# Side-chain swaps in a nanobody against UPF0248 protein KEJ44_08305

The target is UPF0248 protein KEJ44_08305, from Candidatus Bathyarchaeota archaeon.

Target sequence: MKGHPLRALMNRLKWTEEDLSRFTIRYIHRGAPGDTREVDLSMVAKIGKGWFEIRGEEGSPIPFHRVLEVADSSTGMILWRRGGRQRIP

Starting nanobody, numbered sequentially along the chain: QVQLQESGGGLVQAGGSLRLSCVASGRTISTDFVVWFRQAPGKERKFVAAINEYETQYAESVKGRFTISRDNAKNTVHLQMNSLKPEDTAVYYCHSEDPDTLASYWGKGTQVTVSS

Backbone model:
């Protein structure tokens, strides 16, 4: 079974970590300041193969391709970053 | 110039079926995040169904009745709508988003009217 790489990362964190609020997800969100929005992993209700959903905003899927960065806010470590790469869809 | 064109709307009796199409020109949408939205007069635009290269998703109100699918040979995304109800009456829009560039495009919409 194949899914976006972020699925595995986000599920691993949800399974293994006690404080999900440590892990921030920054993604493209048009209309917000800077056209981005940041949530933490505790706010994620559902993790699908190609998108996730925010608690309280179910039915509004956010595709993984909009994610710019996943970070551990307690250490400043970047766990995943959208490449500015030439890699084509 | 990228364009999306919806078609397949119309007037149908409750319990009937319609098949909407969203045909793209100017770029290939085979791996795009494509979403059908609908908007009734005076109401906010609402999510109906989505497809990307990994999976499909449906609003709870349409699960089991609507099916989103992709025909890459025709650069088209379809929405098969069965067991239509009057509350499905709306203008239906397709929206496509390029997963690499994040550029997005809207169609102009197609009217669906379900009479009781």
């Amino acid at each position: 079974m194949k899914g976006h790489p972020l699925r595995a990362l986000m599920n691993r964190l949800k399974w293994t970590e006690e404080d999900l609020s440590r892990f921030t997800i920054r993604y493209i969100h048009r209309g917000a300041p800077g056209d981005t929005r940041e949530v933490d992993l505790s706010m994620v209700a559902k993790i699908g193969k190609g998108w996730f959903e925010i608690r309280g905003e179910e039915g509004s899927p956010i595709p993984f391709h909009r994610v710019l960065e996943v970070a551990d806010s307690s250490t400043g470590m970047i766990l995943w970053r959208r490449g500015g790469r030439q890699r084509i869809p | 110039q990228v364009q999306l064109q919806e078609s397949g709307g119309g007037l149908v009796q409750a319990g009937g079926s319609l098949r909407l199409s969203c045909v793209a020109s100017g770029r290939t949408i085979s791996t795009d995040f494509v979403v059908w939205f609908r908007q009734a007069p005076g109401k906010e635009r609402k999510f109906v169904a989505a497809i990307n290269e990994y999976e499909t998703q449906y609003a709870e109100s349409v699960k089991g009745r609507f099916t989103i699918s992709r025909d890459n040979a025709k650069n088209t995304v379809h929405l098969q709508m069965n067991s239509l109800k009057p509350e499905d009456t709306a203008v239906y829009y397709c929206h496509s988003e390029d997963p690499d560039t994040l550029a997005s495009y809207w169609g102009k919409g197609t009217q669906v009217t379900v009479s009781s």

Every structure and outcome here is a prediction from a model, and none has been tested in the laboratory.

## N52D

What happens when Asn52, in the binder's CDR2, becomes aspartate? Predicted binding is much weaker, and the starting sequence remains the working design. Asn52 lies against the target's Trp51 and hydrogen-bonds to the backbone of its Gly50. Aspartate has a similar shape, but carries a charge and lacks the amide's hydrogen-bond donor, which may matter in this setting. The variant has no reliable modelled placement.

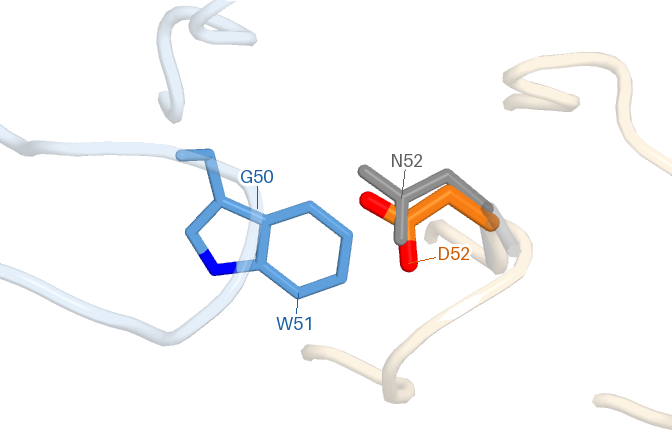
N52D beside target Gly50 and Trp51, with the old side chain in gray, the new one in orange and target residues in blue. These views use one predicted model apiece and draw its polar contacts as dashes; the text follows the consensus of the predictions, so the two can differ.

## L102G

What if Leu102, in CDR3, loses its side chain altogether? The calculation disfavors L102G. Leucine rests against target Ile28, His65 and Arg66, while its backbone hydrogen-bonds to Arg30. With glycine, the complex cannot be modelled with confidence. Losing a nonpolar surface and loosening the loop could both contribute.

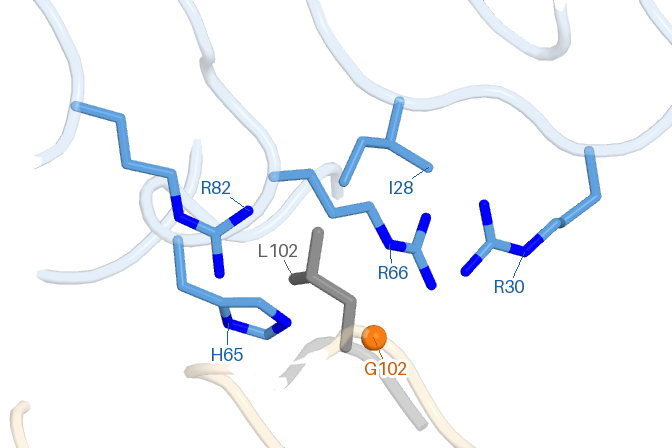
L102G with target Ile28, Arg30, His65, Arg66 and Arg82.

## L102V

How does valine fare at the same position? Predicted affinity rises, and L102V enters the working design. Valine keeps the contact with target Ile28 and the backbone bond to Arg30, while giving up steady contact with His65 and Arg66. A shorter contact list does not explain a gain, though a compact, branched side chain may sit more comfortably here.

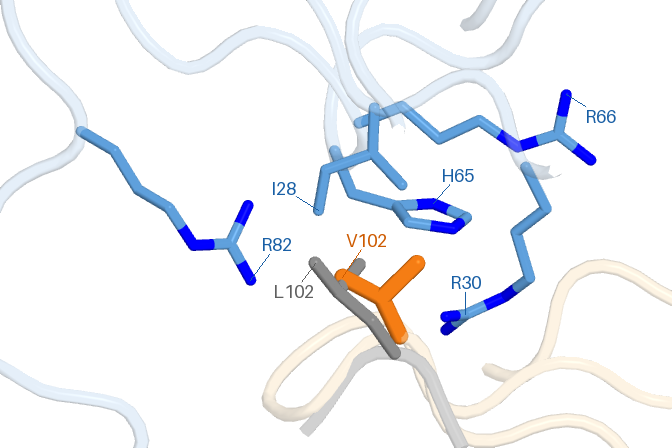
L102V with target Ile28, Arg30, His65, Arg66 and Arg82.

## N52D/A103Q

What comes of pairing N52D with A103Q in CDR3? The pair brings a large predicted loss and is dropped. The binder's Ala103 has no steady contact with the target, whereas its Asn52 engages target Gly50 and Trp51. No dependable arrangement emerges for the variant, and glutamine's own effect cannot be separated from aspartate's.

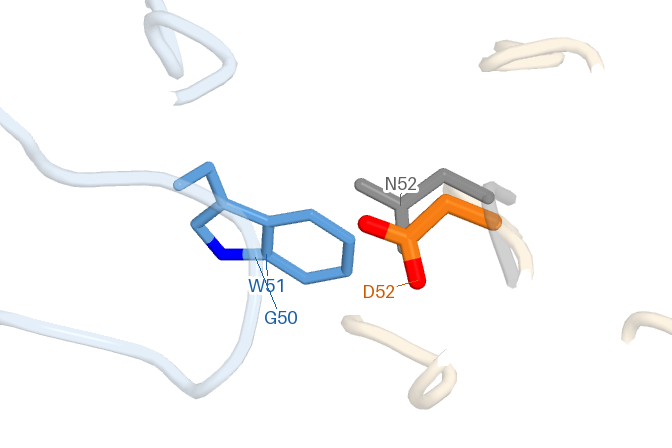
The N52D swap of this pair, with target Gly50 and Trp51.

## N52D

And N52D alone, now that the working design carries Val102? It is again strongly disfavored by the calculation. The amide that bonds to target Gly50 is gone, and the model finds no convincing way to dock the binder. The swap in CDR3 does not appear to change what position 52 accepts.

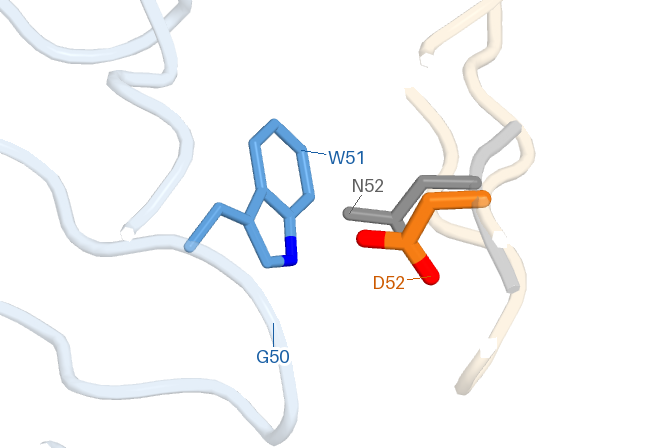
N52D with target Gly50 and Trp51.

## F33Y

What does one added hydroxyl do to Phe33 in CDR1? F33Y is predicted to be highly damaging. The phenylalanine ring nestles among target Trp51, Pro63 and His65, a good setting for a nonpolar aromatic group. The tyrosine variant cannot be placed reliably. Its hydroxyl may lack room, or be buried without a partner.

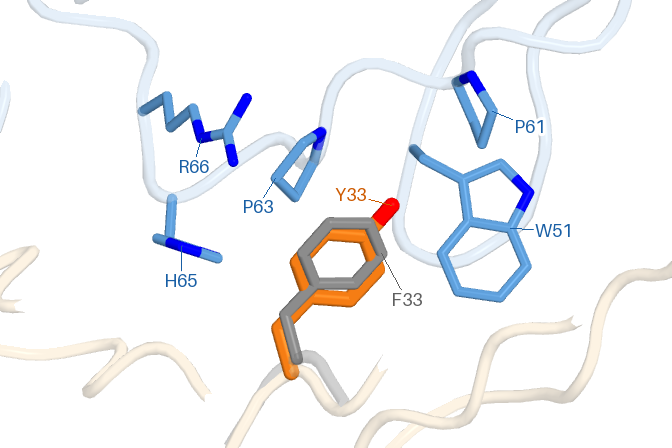
F33Y with target Trp51, Pro61, Pro63, His65 and Arg66.

## T31K/N52D

Suppose N52D comes with T31K in CDR1: how does the design respond? Predicted affinity falls sharply, and the pair is set aside. Neither threonine nor lysine at binder position 31 touches the target steadily. Asp52 stays against target Trp51 but lacks the bond to Gly50. The binder's Ala50 also loses Trp51, and its Glu55 loses a bond to the Gly50 backbone, suggesting that CDR2's hold loosens more widely.

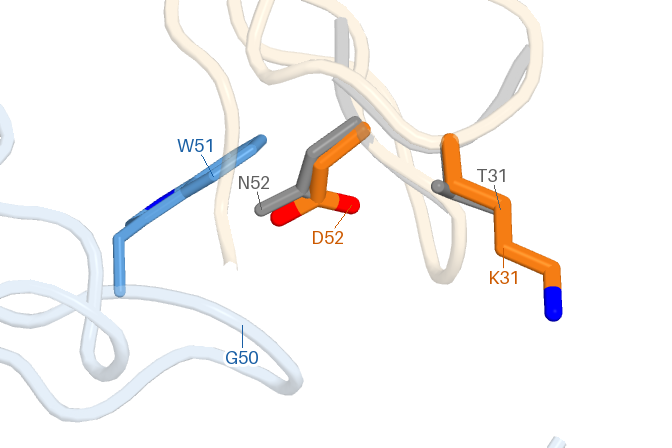
N52D and T31K, with target Gly50 and Trp51.

## Q57G

What follows from trimming Gln57, in CDR2, to glycine? The calculation favors Q57G, and it joins the working design. Glutamine leans on target Trp51 and hydrogen-bonds to target Glu53, whereas glycine only grazes Trp51. Elsewhere, the binder's framework residue Phe47 now meets target Gly59, and its Glu55 gains a bond to the Trp51 backbone. Removing the side chain may let its neighbours settle closer.

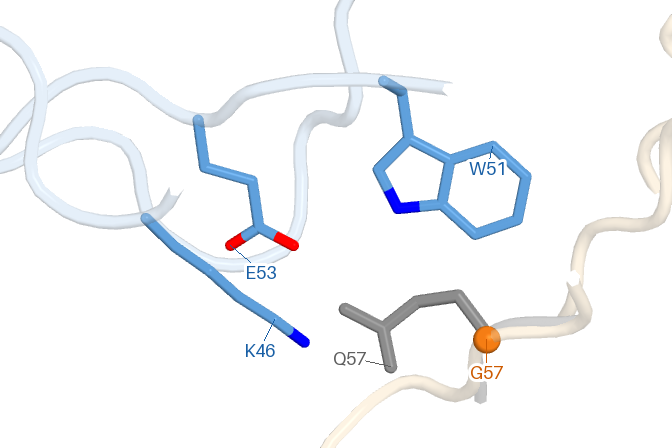
Q57G with target Lys46, Trp51 and Glu53.

## Y54I/P99A

How do Y54I in CDR2 and P99A in CDR3 fare together? The result is a large predicted loss. Tyr54 spreads its ring across target Gly3, His4, Lys49 and Gly50. Pro99 sits against target His65 and bonds to Arg82 through its backbone. The swaps remove a flat aromatic surface and a loop-stiffening ring, and no trustworthy complex results. Either or both could be responsible.

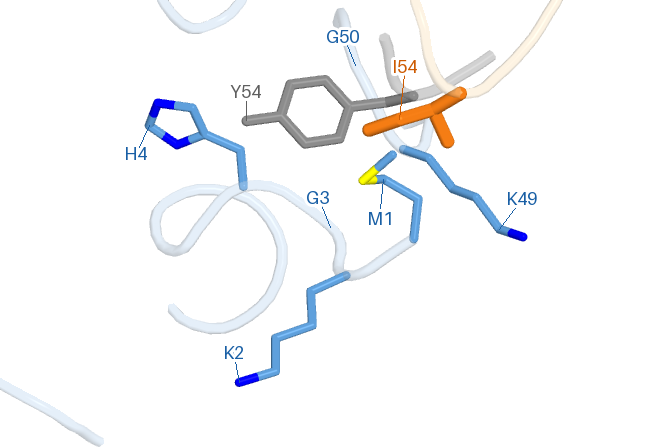
The Y54I swap of this pair, with target Gly3, His4, Lys49 and Gly50 among the residues drawn.

## E55R/T56S

What about the neighbouring CDR2 swaps E55R and T56S? Predicted binding is far weaker. Glu55 runs along target residues Gly48 to Trp51, bonding to the backbone of Lys49, Gly50 and Trp51, while Thr56 only brushes Trp51. Arginine reverses the charge beside a lysine and cannot accept hydrogen bonds as a carboxylate does. That is a plausible cause, but the variant's placement is uncertain and serine may contribute.

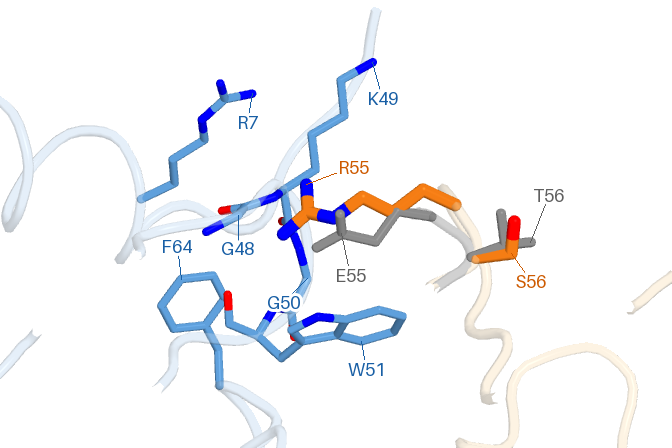
E55R and T56S laid onto the earlier design's pose, with target Gly48, Lys49, Gly50 and Trp51 among the residues drawn.

## T31K/N52D

How does T31K/N52D behave in a working design that contains Gly57? The pair is now predicted to be advantageous, and both swaps are carried forward. Lys31 still has no steady partner on the target. Asp52 again touches target Trp51 without bonding to Gly50, and the binder's Glu55 gives up its bond to the Trp51 backbone. These contacts do not explain the gain.

This time, however, the binder's Ala50 keeps its Trp51 contact and Glu55 keeps its bond to Gly50. Only Q57G distinguishes this design from the earlier one with the same pair, so glycine may give CDR2 the freedom to accommodate the change. Neither swap in the pair can be credited alone.

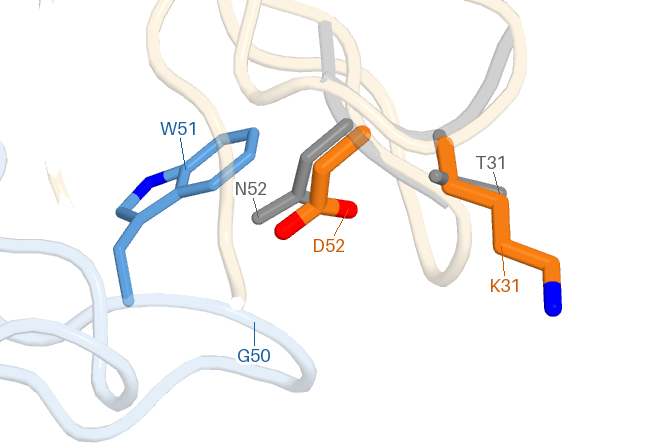
N52D and T31K, with target Gly50 and Trp51.

## G57K

What does a lysine do in place of the binder's Gly57? Predicted affinity drops steeply, so glycine stays. Where glycine hardly reaches the target, lysine contacts Trp51 and Pro61 and forms a salt bridge with Glu53. It also brings its positive charge close to target Lys46, while the binder's Ala50 loses Trp51 and its Glu55 loses Gly48. Repulsion and displaced neighbours seem to outweigh the new contacts.

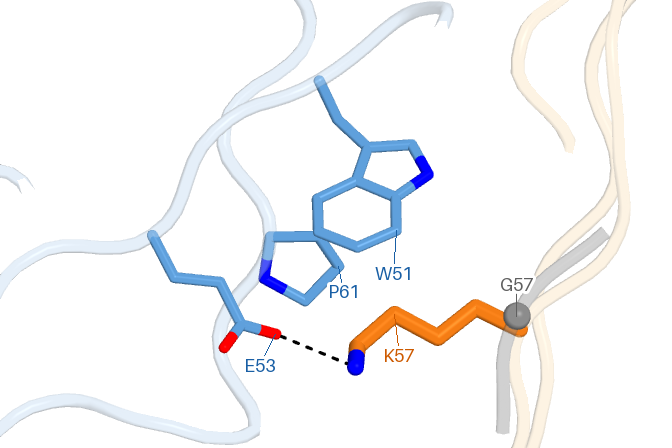
G57K with target Trp51, Glu53 and Pro61.

## E55Y

How does an aromatic ring compare with the binder's Glu55? E55Y is heavily disfavored by the calculation. Glutamate touches target Gly48, Lys49 and Trp51 and bonds to the backbone of Lys49 and Gly50. With tyrosine, the model settles on no credible complex. A bulky, neutral ring probably cannot reproduce the carboxylate's grip on this loop.

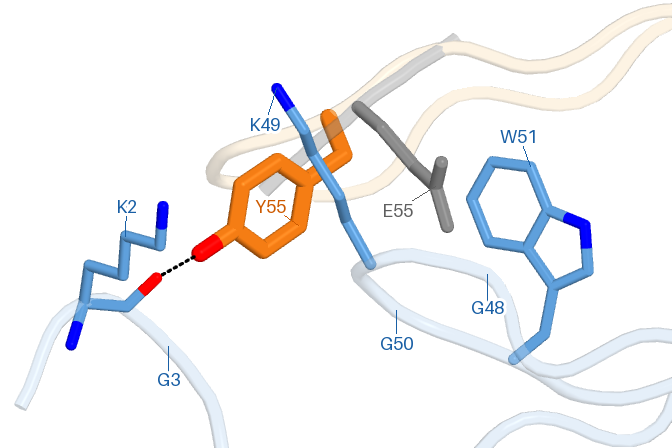
E55Y with target Gly48, Lys49, Gly50 and Trp51 among the residues drawn.

## D52L/D100T

What happens when two binder aspartates are replaced, by D52L in CDR2 and D100T in CDR3? The outcome is a predicted loss. Leu52 adds target Met1 and Gly50 to the Trp51 contact, and Thr100 preserves the backbone bond to Arg82. Meanwhile, the binder's Tyr54 loses Gly3, His4 and Lys49. Leucine may be nudging that ring aside, although neither swap is tried alone.

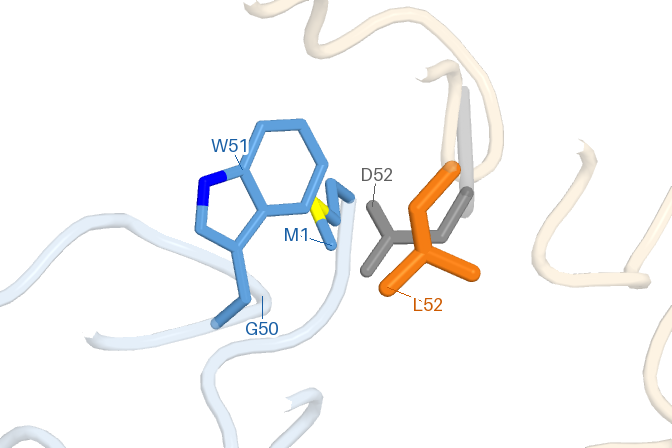
The D52L swap of this pair, with target Met1, Gly50 and Trp51.

## E55S

What about a small polar residue at binder position 55? With E55S, predicted binding is much weaker. Serine retains only a contact with target Lys49, losing Gly48, Trp51 and the hydrogen bonds to the loop's backbone. Taken with the arginine and tyrosine variants, this suggests that the site needs glutamate's combination of reach and hydrogen-bond acceptors, perhaps helped by its negative charge.

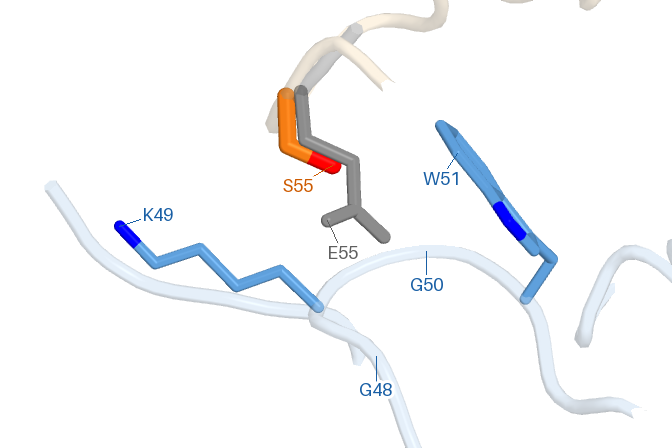
E55S with target Gly48, Lys49, Gly50 and Trp51.

## P99T

How does CDR3 respond when Pro99 becomes threonine? The calculation disfavors P99T, and proline stays. Both residues lie against target His65 and bond to Arg82 through the backbone, so the contacts offer no explanation. Proline's ring may help by holding the loop in a suitable shape.

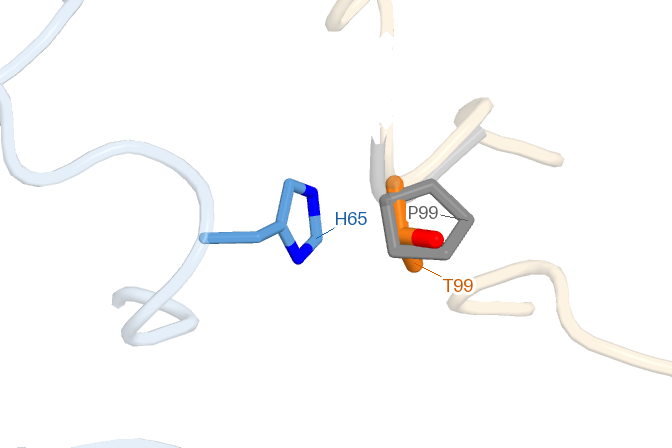
P99T with target His65.

## F33L

What if the binder's Phe33 becomes leucine, nonpolar but without a ring? F33L is predicted to be severely damaging. In the working design, phenylalanine touches target Trp51, Pro61, Pro63 and His65, while the leucine variant has no dependable placement. Since tyrosine also fares badly, the site seems to need both the size of an aromatic ring and a nonpolar tip.

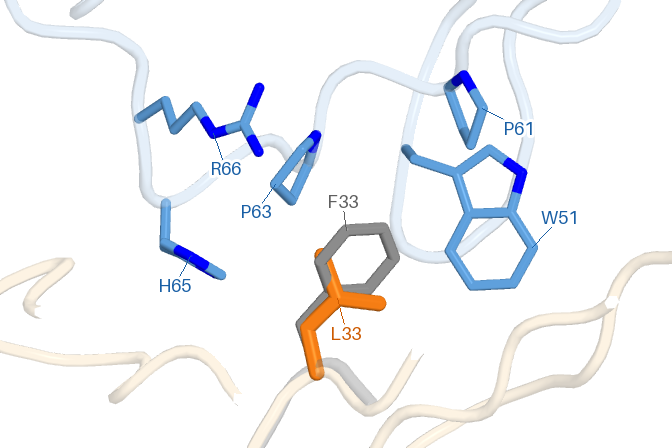
F33L laid onto the earlier design's pose, with target Trp51, Pro61, Pro63, His65 and Arg66.

## V102S

How does serine compare with the binder's Val102? Predicted affinity falls, and valine is retained. Valine here rests against target Ile28 and His65 and makes the backbone bond to Arg30. Serine only skims these residues, along with Arg66 and Arg82, and the binder's Pro99 loses its backbone bond to Arg82. As with glycine, too little nonpolar bulk may leave CDR3 poorly anchored.

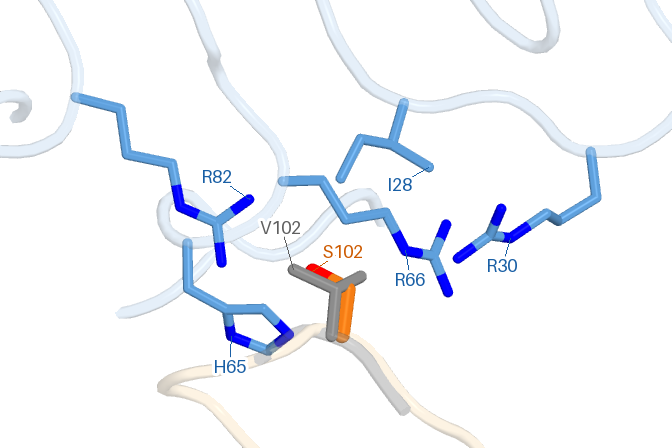
V102S with target Ile28, Arg30, His65, Arg66 and Arg82.

## The resulting design and what the target wants

The best design overall carries T31K/N52D/Q57G/L102V. Its predicted binding is far stronger than that of the starting nanobody, and its interface is modelled with confidence.

Final sequence: QVQLQESGGGLVQAGGSLRLSCVASGRTISKDFVVWFRQAPGKERKFVAAIDEYETGYAESVKGRFTISRDNAKNTVHLQMNSLKPEDTAVYYCHSEDPDTVASYWGKGTQVTVSS

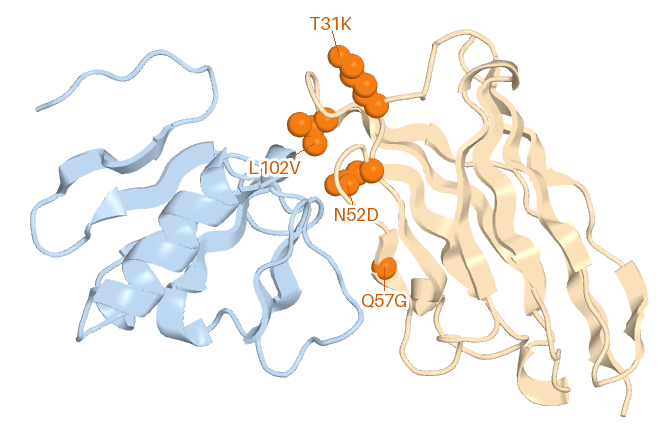
The whole final complex, with the target in pale blue, the binder in pale orange and the side chains that differ from the start as orange spheres.

The predictions favor a binder that surrounds the target's Trp51 and the loop just before it. They call for phenylalanine at binder position 33, among target Trp51, Pro61, Pro63 and His65, and glutamate at 55, bonding to the backbone of Lys49 and Gly50. Glycine is preferred at 57, apparently leaving room for the binder's Phe47 and Ala50. Tyr54 covers target Gly3, His4, Lys49 and Gly50, though its importance is never isolated. Aspartate at 52 is favored only in the company of Lys31 and Gly57.

In CDR3, the predictions favor proline at 99, against target His65, and a compact nonpolar side chain at 102, against Ile28, with valine ahead of leucine. Backbone bonds from this loop reach target Arg30 and Arg82. The binder's Glu97, which is never varied, bonds to His65 and forms a salt bridge with Arg66.

The calculations argue against tyrosine or leucine at 33, against giving up glutamate at 55, against lysine at 57 near the target's Lys46, and against glycine or serine at 102. They also warn against judging a swap by its own contacts, since a side chain that touches more of this target can cost its neighbours their hold.